# Designing a nanobody against a protein phosphatase domain

The target is a tyrosine-specific protein phosphatase domain-containing protein from the Bacteroidota/Chlorobiota group, and the sequence used may be just one domain of it. The site combines helix, strand and loop residues from three separate stretches of the chain. The binder is a 117-residue nanobody (VHH).

Target sequence: MEEKITDNNGNGFDSLYGTRNMRTILYGIAYRGGANNFYHKFNKRENQNPLPSDGLENLCKEGFSGAVYLYAKNFASSAKEVTVGNNKLEYRQISGNNSEEMKQIIEMVYEVITQRRKGPIYFHCWNGWHQSGYVAAAILKQFCGYSDEQALDYWVRNTDGASRGYEQLKKRIVEFKPFSEYEISKVLQPVICPCSKEK

Starting nanobody: QVQLQESGGGLVEAGGSLRLSCLGSGLISSVVGFGWFRQAPGKEREFVASILRSSGYTNYADSVKGRFTISRDNAKNTVYLQMSSLKPEDTAVYYCAGIRPVDDDVWGQGTQVTVSS

In silico complex, binder last:
């Protein structure tokens, strides 16, 4: 299980409140998690909520260049860009549930890796477990050489125990095939990939 | 083209400290980051520490976390590896790398670090 930057209640790194269950995918490049968990604490949750404007501003202040909402509901009324000082953050909606959308997600990550985009990206669903875990697993297969088995195990370990079911999502994880046009240096892999840790 | 030159290696007693330097010249903007790698006799080269050029994000191998610190002085085009609490297991040739996103990573010639017990 990857270490959380913010817990299920959004506690942790103070300037990242508005996120929940935030974890690193690729160090300094890509992060995954959920949205504003205050309403979850009071059991007034709506599974389809985008990040609130202050959550986007907090990510922007921390140097994030992008956030991606992995569902669709309620996104139309969300800010699509925020600026804090000299930092800009783009907020997009991309589910990743087909090859074309996943290619867009992978390209965004590749843009950070190649420095065409300045700052990391936060990929988020509601809780930060299932959809963001699927996107994260695909990113790890793409850039860190994860096998189908490693990617599925990664997904299972990072759902806070809520891994039963989701057969279509698990199938998408296994069936994802890396895009050859977004290969990176093998020397870079231990720099950004969690699989580079020793013992 | 980027060129890297390591310095600062040597013999040090266990528990001691040493600072490695990596002087870069040429087109530094061609790399996404800098790293330190090491290779002990008969072993594969292993990752030690890295710093991304644009964000300044650092990463460390678990075996050196808390003991080693990577840093960068942009004015001098130099990357440093501050090593403390050195152990005999840290004995290796240390290489500085200029990391490119796809291929053609740049390597220095290496500097020997020997930690005596």
């Amino acid at each position: 299980m990857e270490e959380k930057i913010t817990d299920n209640n959004g506690n942790g790194f103070d300037s990242l409140y508005g996120t929940r269950n935030m974890r690193t995918i690729l160090y300094g490049i890509a992060y995954r998690g959920g949205a504003n968990n205050f309403y979850h604490k009071f059991n007034k949750r709506e599974n389809q909520n985008p990040l609130p404007s202050d959550g986007l501003e907090n990510l922007c202040k921390e140097g994030f260049s992008g956030a991606v909402y992995l569902y669709a509901k309620n996104f139309a009324s969300s800010a699509k860009e925020v600026t804090v000082g000299n930092n800009k953050l783009e907020y997009r909606q991309i589910s990743g549930n087909n090859s074309e959308e996943m290619k867009q997600i992978i390209e965004m990550v590749y843009e950070v890796i190649t420095q065409r985009r300045k700052g990391p990206i936060y990929f988020h669903c509601w809780n930060g477990w299932h959809q963001s875990g699927y996107v994260a697993a695909a990113i790890l297969k793409q850039f860190c050489g994860y096998s189908d088995e490693q990617a599925l195990d990664y997904w299972v370990r990072n759902t806070d125990g809520a891994s039963r079911g989701y057969e279509q999502l698990k199938k998408r994880i296994v069936e994802f095939k890396p895009f050859s046009e977004y290969e990176i240096s093998k020397v870079l892999q231990p720099v950004i990939c969690p699989c580079s840790k020793e013992k | 083209q980027v060129q890297l030159q390591e310095s600062g290696g040597g013999l040090v007693e266990a528990g001691g400290s040493l600072r490695l330097s990596c002087l870069g010249s040429g087109l530094i903007s061609s790399v996404v980051g800098f790293g330190w790698f090491r290779q002990a006799p008969g072993k594969e080269r292993e990752f030690v520490a890295s710093i991304l050029r644009s964000s300044g994000y650092t990463n460390y191998a678990d075996s050196v976390k808390g003991r080693f610190t990577i840093s960068r002085d942009n004015a001098k085009n130099t990357v440093y590896l501050q090593m403390s609490s050195l152990k005999p297991e840290d004995t290796a040739v240390y290489y500085c790398a200029g990391i490119r996103p796809v291929d053609d990573d740049v390597w220095g010639q290496g500097t020997q670090v020997t930690v005596s017990s």

Numbering is sequential along each chain and follows no antibody scheme. In the starting model, the binder's CDR2 meets target Tyr27, Gln115 and Val191, while CDR1 also touches Gln115. CDR3 lies against target Ile113, Thr114, Ser185, Val187 and Leu188, and framework aromatics cover Val187 and Pro190.

Every structure and outcome here is a computed view of the interface, not a laboratory measurement. Each trial mutates the best design so far, the incumbent, and is compared with it.

## Trial 1

R53T + Y57F + P101V is predicted to boost binding greatly, and becomes the incumbent. In CDR3, Val101 keeps proline's contacts with target Ile113 and Thr114 and its backbone hydrogen bond to Ser185, while also reaching Tyr110 and Ile184. A branched hydrocarbon plausibly fills this largely nonpolar patch better. In CDR2, Phe57 adds target Gly28 to its Tyr27 contact, and Thr53 hydrogen-bonds to Gln115 as arginine did. Binder residues 102 and 105 lose hydrogen bonds to Ser185, but Arg100 gains one. No single mutation can be given the credit.

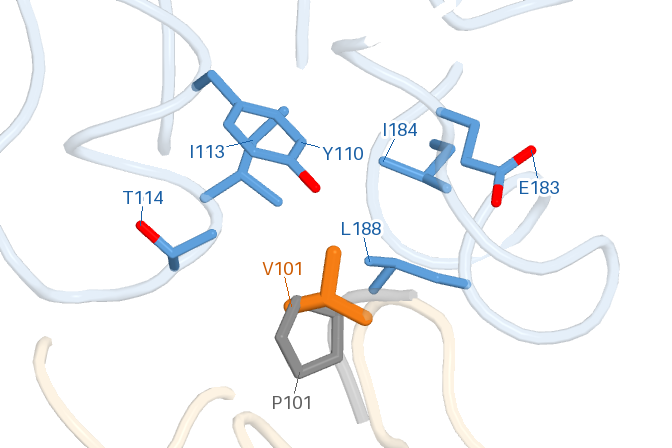
P101V near target Tyr110, Ile113, Thr114 and Ile184, with the old side chain gray, the new one orange and target residues blue. Throughout, dashed lines are the polar contacts of just the one model drawn; the description keeps to bonds found in a majority of the models.

## Trial 2

V32E + F57V is predicted to bind far worse and is discarded. The model cannot place this variant reliably, so only the former contacts offer clues. Val32 in CDR1 rests against target Gln115 and Leu188, where glutamate would bring charge to a nonpolar contact. Val57 would offer target Tyr27 and Gly28 less surface than a ring.

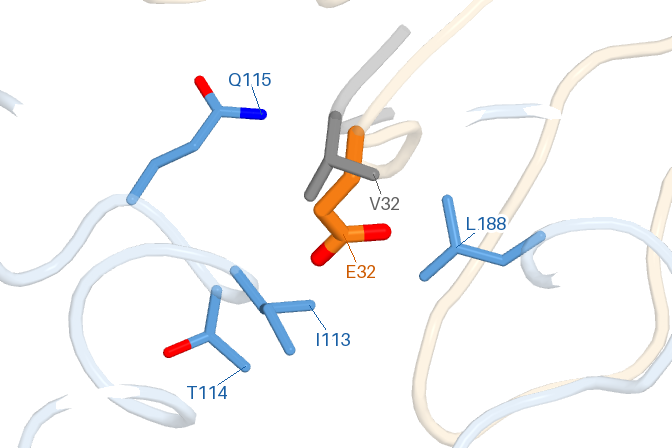
V32E beside target Gln115 and Leu188.

## Trial 3

With S50N + L52M + I99F, predicted binding is sharply reduced, and the incumbent stays. No dependable complex emerges. Binder Ser50 sits against target Val191, Leu52 grazes that area, and Ile99 meets Val187 and Leu188. Larger side chains at 50 and 99 may crowd these surfaces.

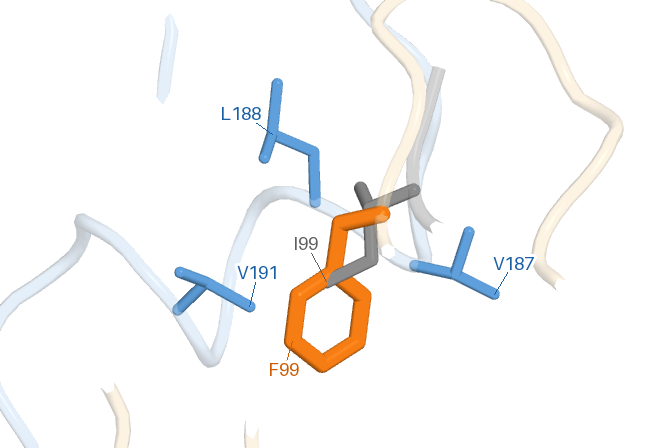
I99F near target Val187, Leu188 and Val191.

## Trial 4

T53R + F57Y + D105Y is predicted to diminish binding severely and is dropped. Its position on the target is uncertain. Binder Arg53 and Tyr57 both had defined contacts in the starting design, so suspicion falls on Tyr105, a bulky newcomer beside target Val187. The trial does not isolate it, however.

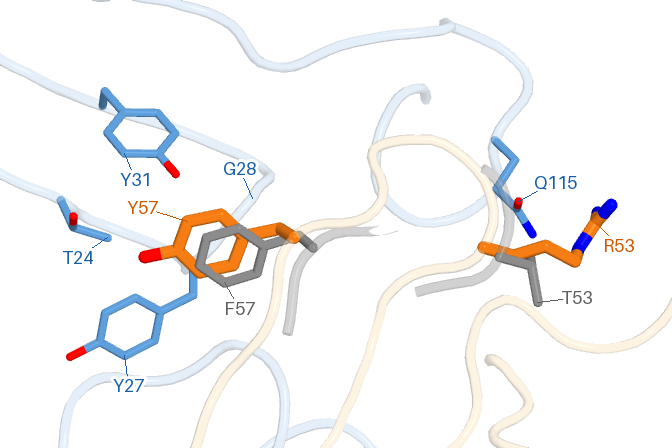
F57Y and T53R with target Tyr27, Gly28 and Gln115.

## Trial 5

L52F + N59D + R100F is predicted to bind much worse, so the incumbent holds. The model settles on no clear arrangement. In the incumbent, CDR2 residue Asn59 touches target Tyr27 and hydrogen-bonds to the backbone of Pro190 and Val191. Aspartate has a similar shape but cannot donate hydrogen bonds to backbone carbonyls, a possible cause. The new rings at binder positions 52 and 100 may also fit poorly.

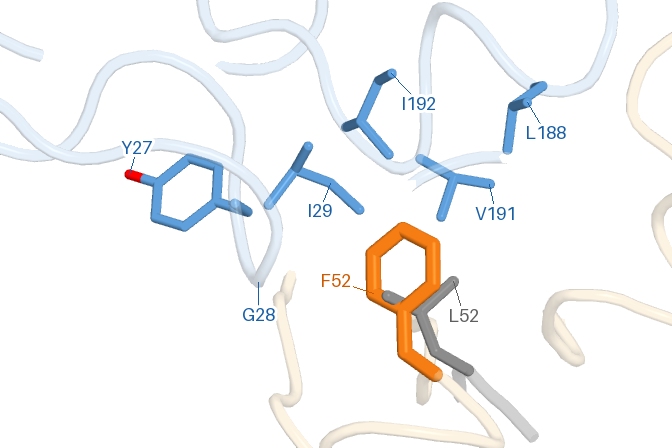
L52F near target Tyr27, Ile29 and Val191.

## Trial 6

Predicted binding falls steeply with F57I + N59V + D105M, which is rejected. No trustworthy geometry is available. The mutations remove the ring facing target Tyr27 and the amide that bonds to the target backbone, and they lengthen the side chain beside Val187. Added hydrophobicity seems no substitute for matching shape and hydrogen bonds.

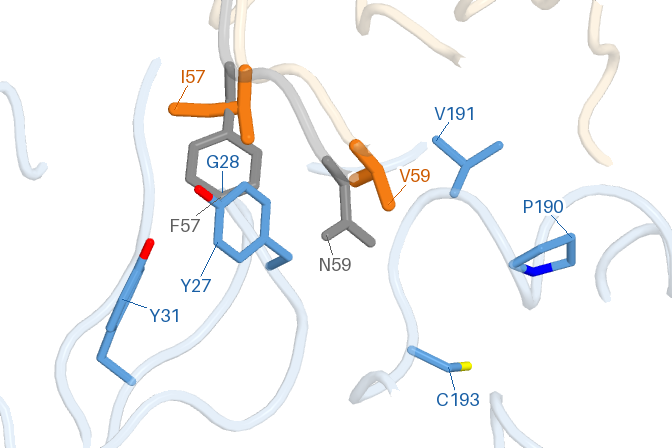
N59V and F57I beside target Tyr27, Gly28, Pro190 and Val191.

## Trial 7

S29D + G33A + V102T is predicted to bind far better, and all three mutations are carried forward. Binder position 29 has no stable target contact before or after. Ala33 gains a faint contact with target Val191, while Thr102 trades valine's contact with Glu183 for a light touch on Ser185. These small shifts do not explain so large a gain. Replacing glycine might stiffen CDR1, but that is conjecture.

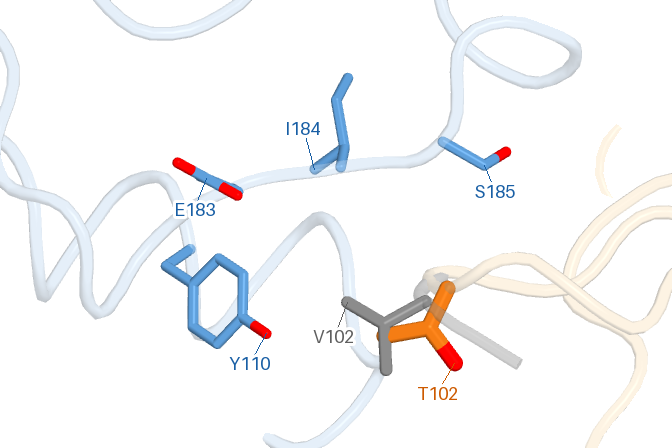
V102T near target Glu183 and Ser185.

## Trial 8

F57N + V101K + T102H is predicted to diminish binding greatly and is set aside. The complex is too uncertain to inspect. Lys101 would put a long, charged side chain where valine nestles among target Tyr110, Ile113, Thr114 and Ile184. The binder also loses its ring at 57 and gains bulk near target Ser185, so the blame may be shared.

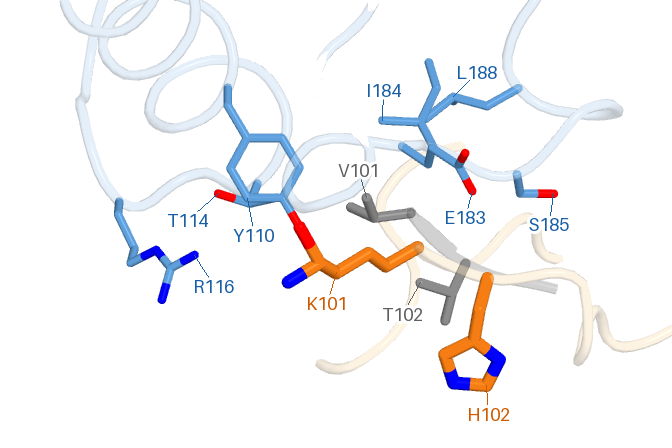
V101K and T102H with target Tyr110, Thr114, Ile184 and Ser185.

## Trial 9

For F57E + I99D + D103G, predicted binding is much reduced, leaving the incumbent in place. The model finds no convincing fit. Acids replace the hydrophobic side chains facing target Tyr27, Val187 and Leu188, and burying unpaired charges is generally costly. Gly103 also removes a side chain that touched target Ser185.

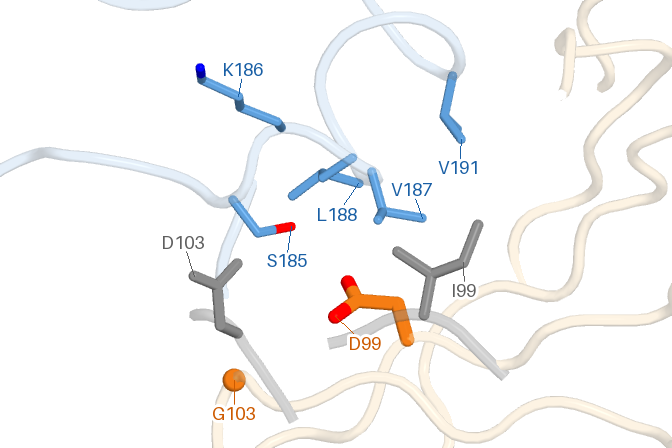
I99D and D103G near target Ser185, Val187 and Leu188, with the variant laid onto the incumbent's pose.

## Trial 10

S50D + T53S + D105P is predicted to bind worse and is not kept. Binder Asp50 and Pro105 still contact target Val191 and Val187, respectively, but Ser53 only brushes Gln115, without threonine's hydrogen bond. Framework Phe37 and Phe47 lose their contacts with target Val187, Pro190 and Val191. New contacts from binder residues 29, 33 and 52 apparently do not compensate.

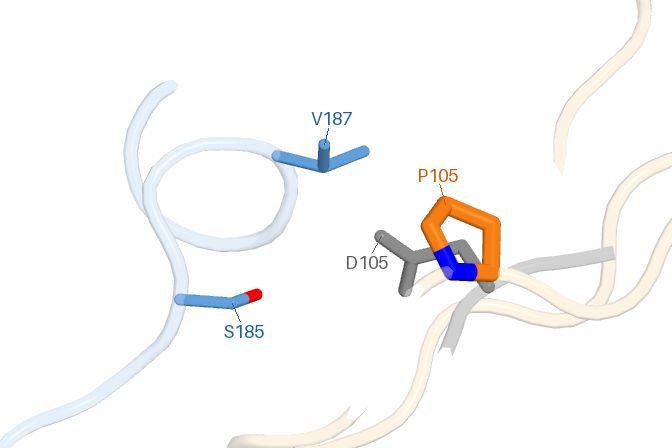
D105P beside target Ser185 and Val187.

## Trial 11

T53F + F57A + R100S is predicted to diminish binding, so the incumbent stands. Phe53 cannot hydrogen-bond through its side chain and only skims target Gln115. Ala57 hardly reaches target Tyr27 and Gly28. Ser100 preserves the bond to target Ser185, which uses the binder's backbone. Although binder Leu52 gains hydrophobic contacts, the losses at 53 and 57 probably outweigh them.

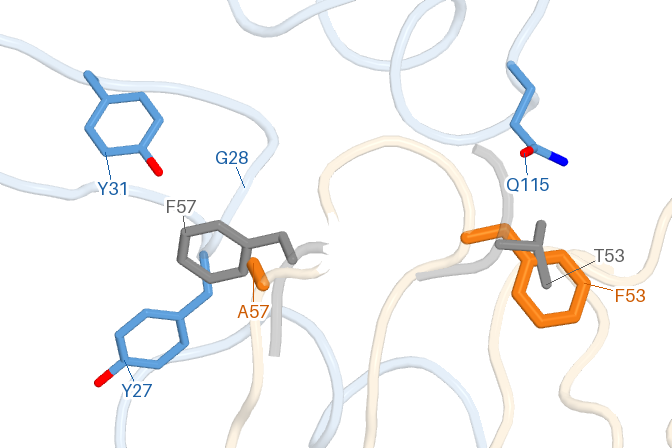
F57A and T53F with target Tyr27, Gly28 and Gln115.

## Trial 12

With I99V + D105S, predicted binding is improved, and this variant becomes the incumbent. Both CDR3 side chains shrink yet keep their partners: target Val187 and Leu188 for Val99, and Val187 for Ser105. Binder Val101 now also reaches Leu188. The loop may settle more closely, or removing a charge beside Val187 may help. The trial cannot separate these effects.

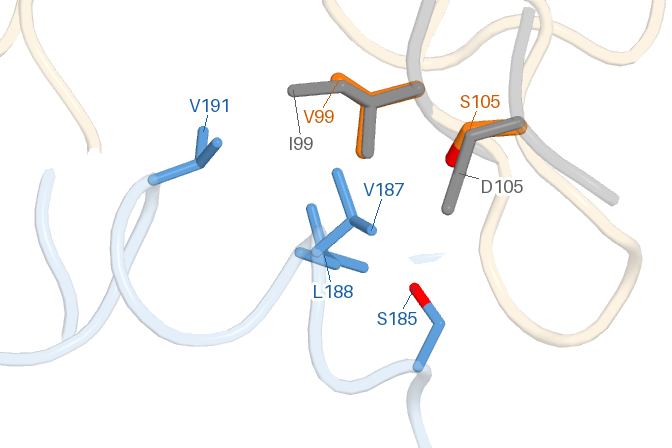
I99V and D105S near target Val187 and Leu188.

## Trial 13

L52S + S54R + N59S is predicted to bind worse and is discarded. Ser52 gives up leucine's contact with target Gly28 and merely grazes Gln115. The short Ser59 still bonds to the target backbone at Val191 but loses Pro190 and Tyr27. Arg54 adds a hydrogen bond to the Gln115 backbone, yet binder Val31 loses its bond to that residue and Val101 loses Ile113. One new bond seems too little to offset these losses.

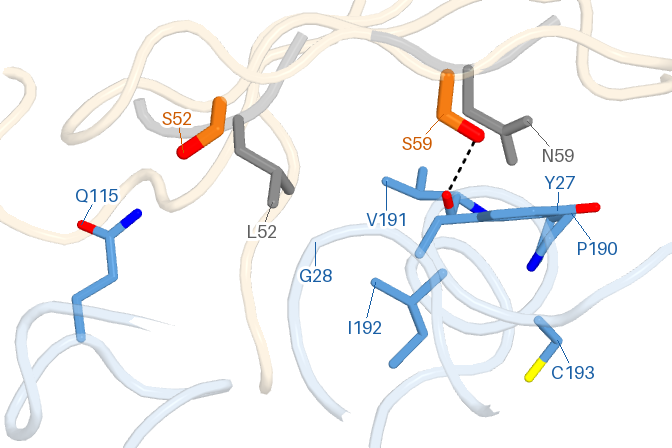
N59S and L52S with target Tyr27, Gly28, Pro190 and Val191.

## Trial 14

Predicted binding is reduced by T53P + N59R + S105N, and the incumbent remains. Arg59 keeps asparagine's contacts and adds a hydrogen bond to the backbone of target Cys193, while Asn105 still meets Val187. Pro53, however, loses the hydrogen bond to target Gln115. Binder Val32 shifts from Gln115 to Thr114, and Val101 loses Ile113 and Leu188. These losses may mask any benefit from arginine.

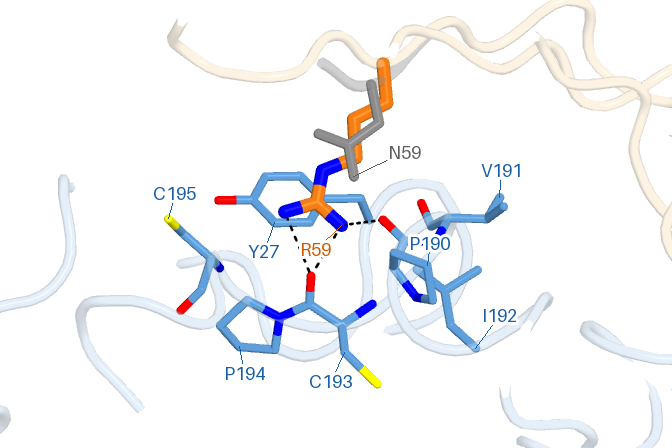
N59R beside target Tyr27, Pro190, Val191 and Cys193.

## Trial 15

T53R + S54L + R100K leaves predicted binding essentially unchanged, and the incumbent is retained. Arg53 hydrogen-bonds to target Gln115 as threonine does, Leu54 takes over serine's contact with it, and Lys100 keeps the backbone bond to Ser185. Preserving the interactions seems to matter more here than side-chain identity. The result also suggests that Arg53 alone does not explain trial 4.

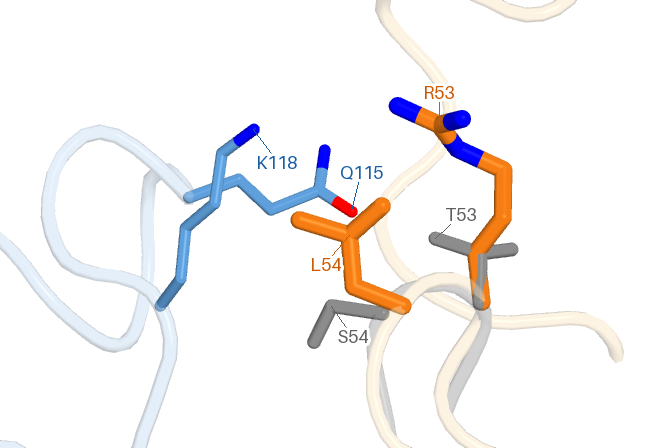
S54L and T53R near target Gln115 and Lys118.

## Trial 16

R100G + S105R is predicted to bind far worse and is rejected. Gly100 loses the backbone hydrogen bond to target Ser185 that arginine, serine and lysine all support, perhaps because glycine loosens the loop. Arg105 still touches target Val187 but brings bulk and charge to it. Binder Val101 also loses its contact with Leu188.

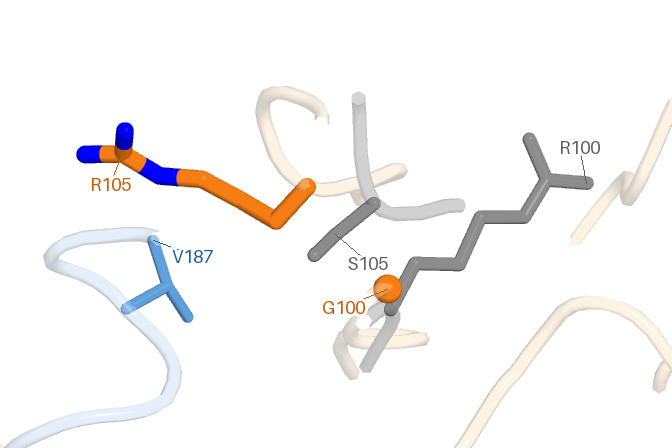
R100G and S105R with target Val187.

## Trial 17

S50L + T53A + V101D is predicted to diminish binding drastically and is not adopted. No credible docking results. Asp101 would carry charge into the patch around target Ile113, Ile184 and Leu188. Ala53 lacks a side-chain group to bond with target Gln115, and Leu50 may crowd Val191.

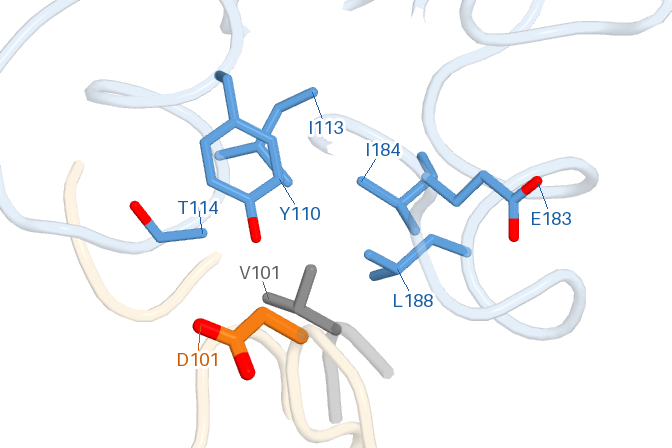
V101D among target Tyr110, Ile113, Thr114, Ile184 and Leu188.

## The final design

The best design overall comes from trial 12 and carries S29D + G33A + R53T + Y57F + I99V + P101V + V102T + D105S. It is predicted to bind far better than the start, with a confidently modelled interface.

Final nanobody: QVQLQESGGGLVEAGGSLRLSCLGSGLIDSVVAFGWFRQAPGKEREFVASILTSSGFTNYADSVKGRFTISRDNAKNTVYLQMSSLKPEDTAVYYCAGVRVTDDSVWGQGTQVTVSS

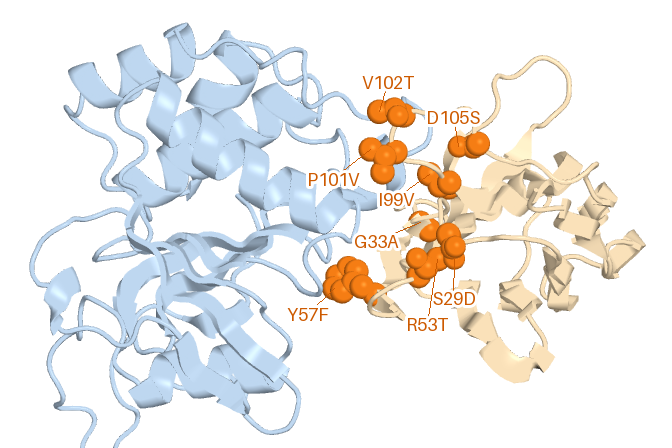
The whole final complex, with the target pale blue, the binder pale orange and side chains that differ from the start as orange spheres.

## What this target wants from a binder

Because mutations always come in groups, these preferences are inferences. The predictions favor compact hydrophobic side chains in CDR3: Val101 against target Tyr110, Ile113, Thr114, Ile184 and Leu188, and Val99 against Val187 and Leu188. The backbone at binder positions 100 and 101 should stay hydrogen-bonded to target Ser185, and a small, neutral residue appears to suit 105.

In CDR2, the predictions favor phenylalanine at 57 against target Tyr27 and Gly28, asparagine at 59 bonding to the Pro190 and Val191 backbone, and a small serine at 50. Position 53 needs a side chain that bonds to target Gln115, such as threonine or arginine. Framework Phe37, Phe47 and Trp107 cover target Val187, Pro190 and Val191. Binder Asp29, Ala33 and Thr102 are worth keeping together, although their contacts do not explain the predicted gain.

The predictions argue against charge at binder positions 32, 99 and 101, extra bulk at 50, 99 and 105, glycine at 100, and loss of the aromatic ring at 57.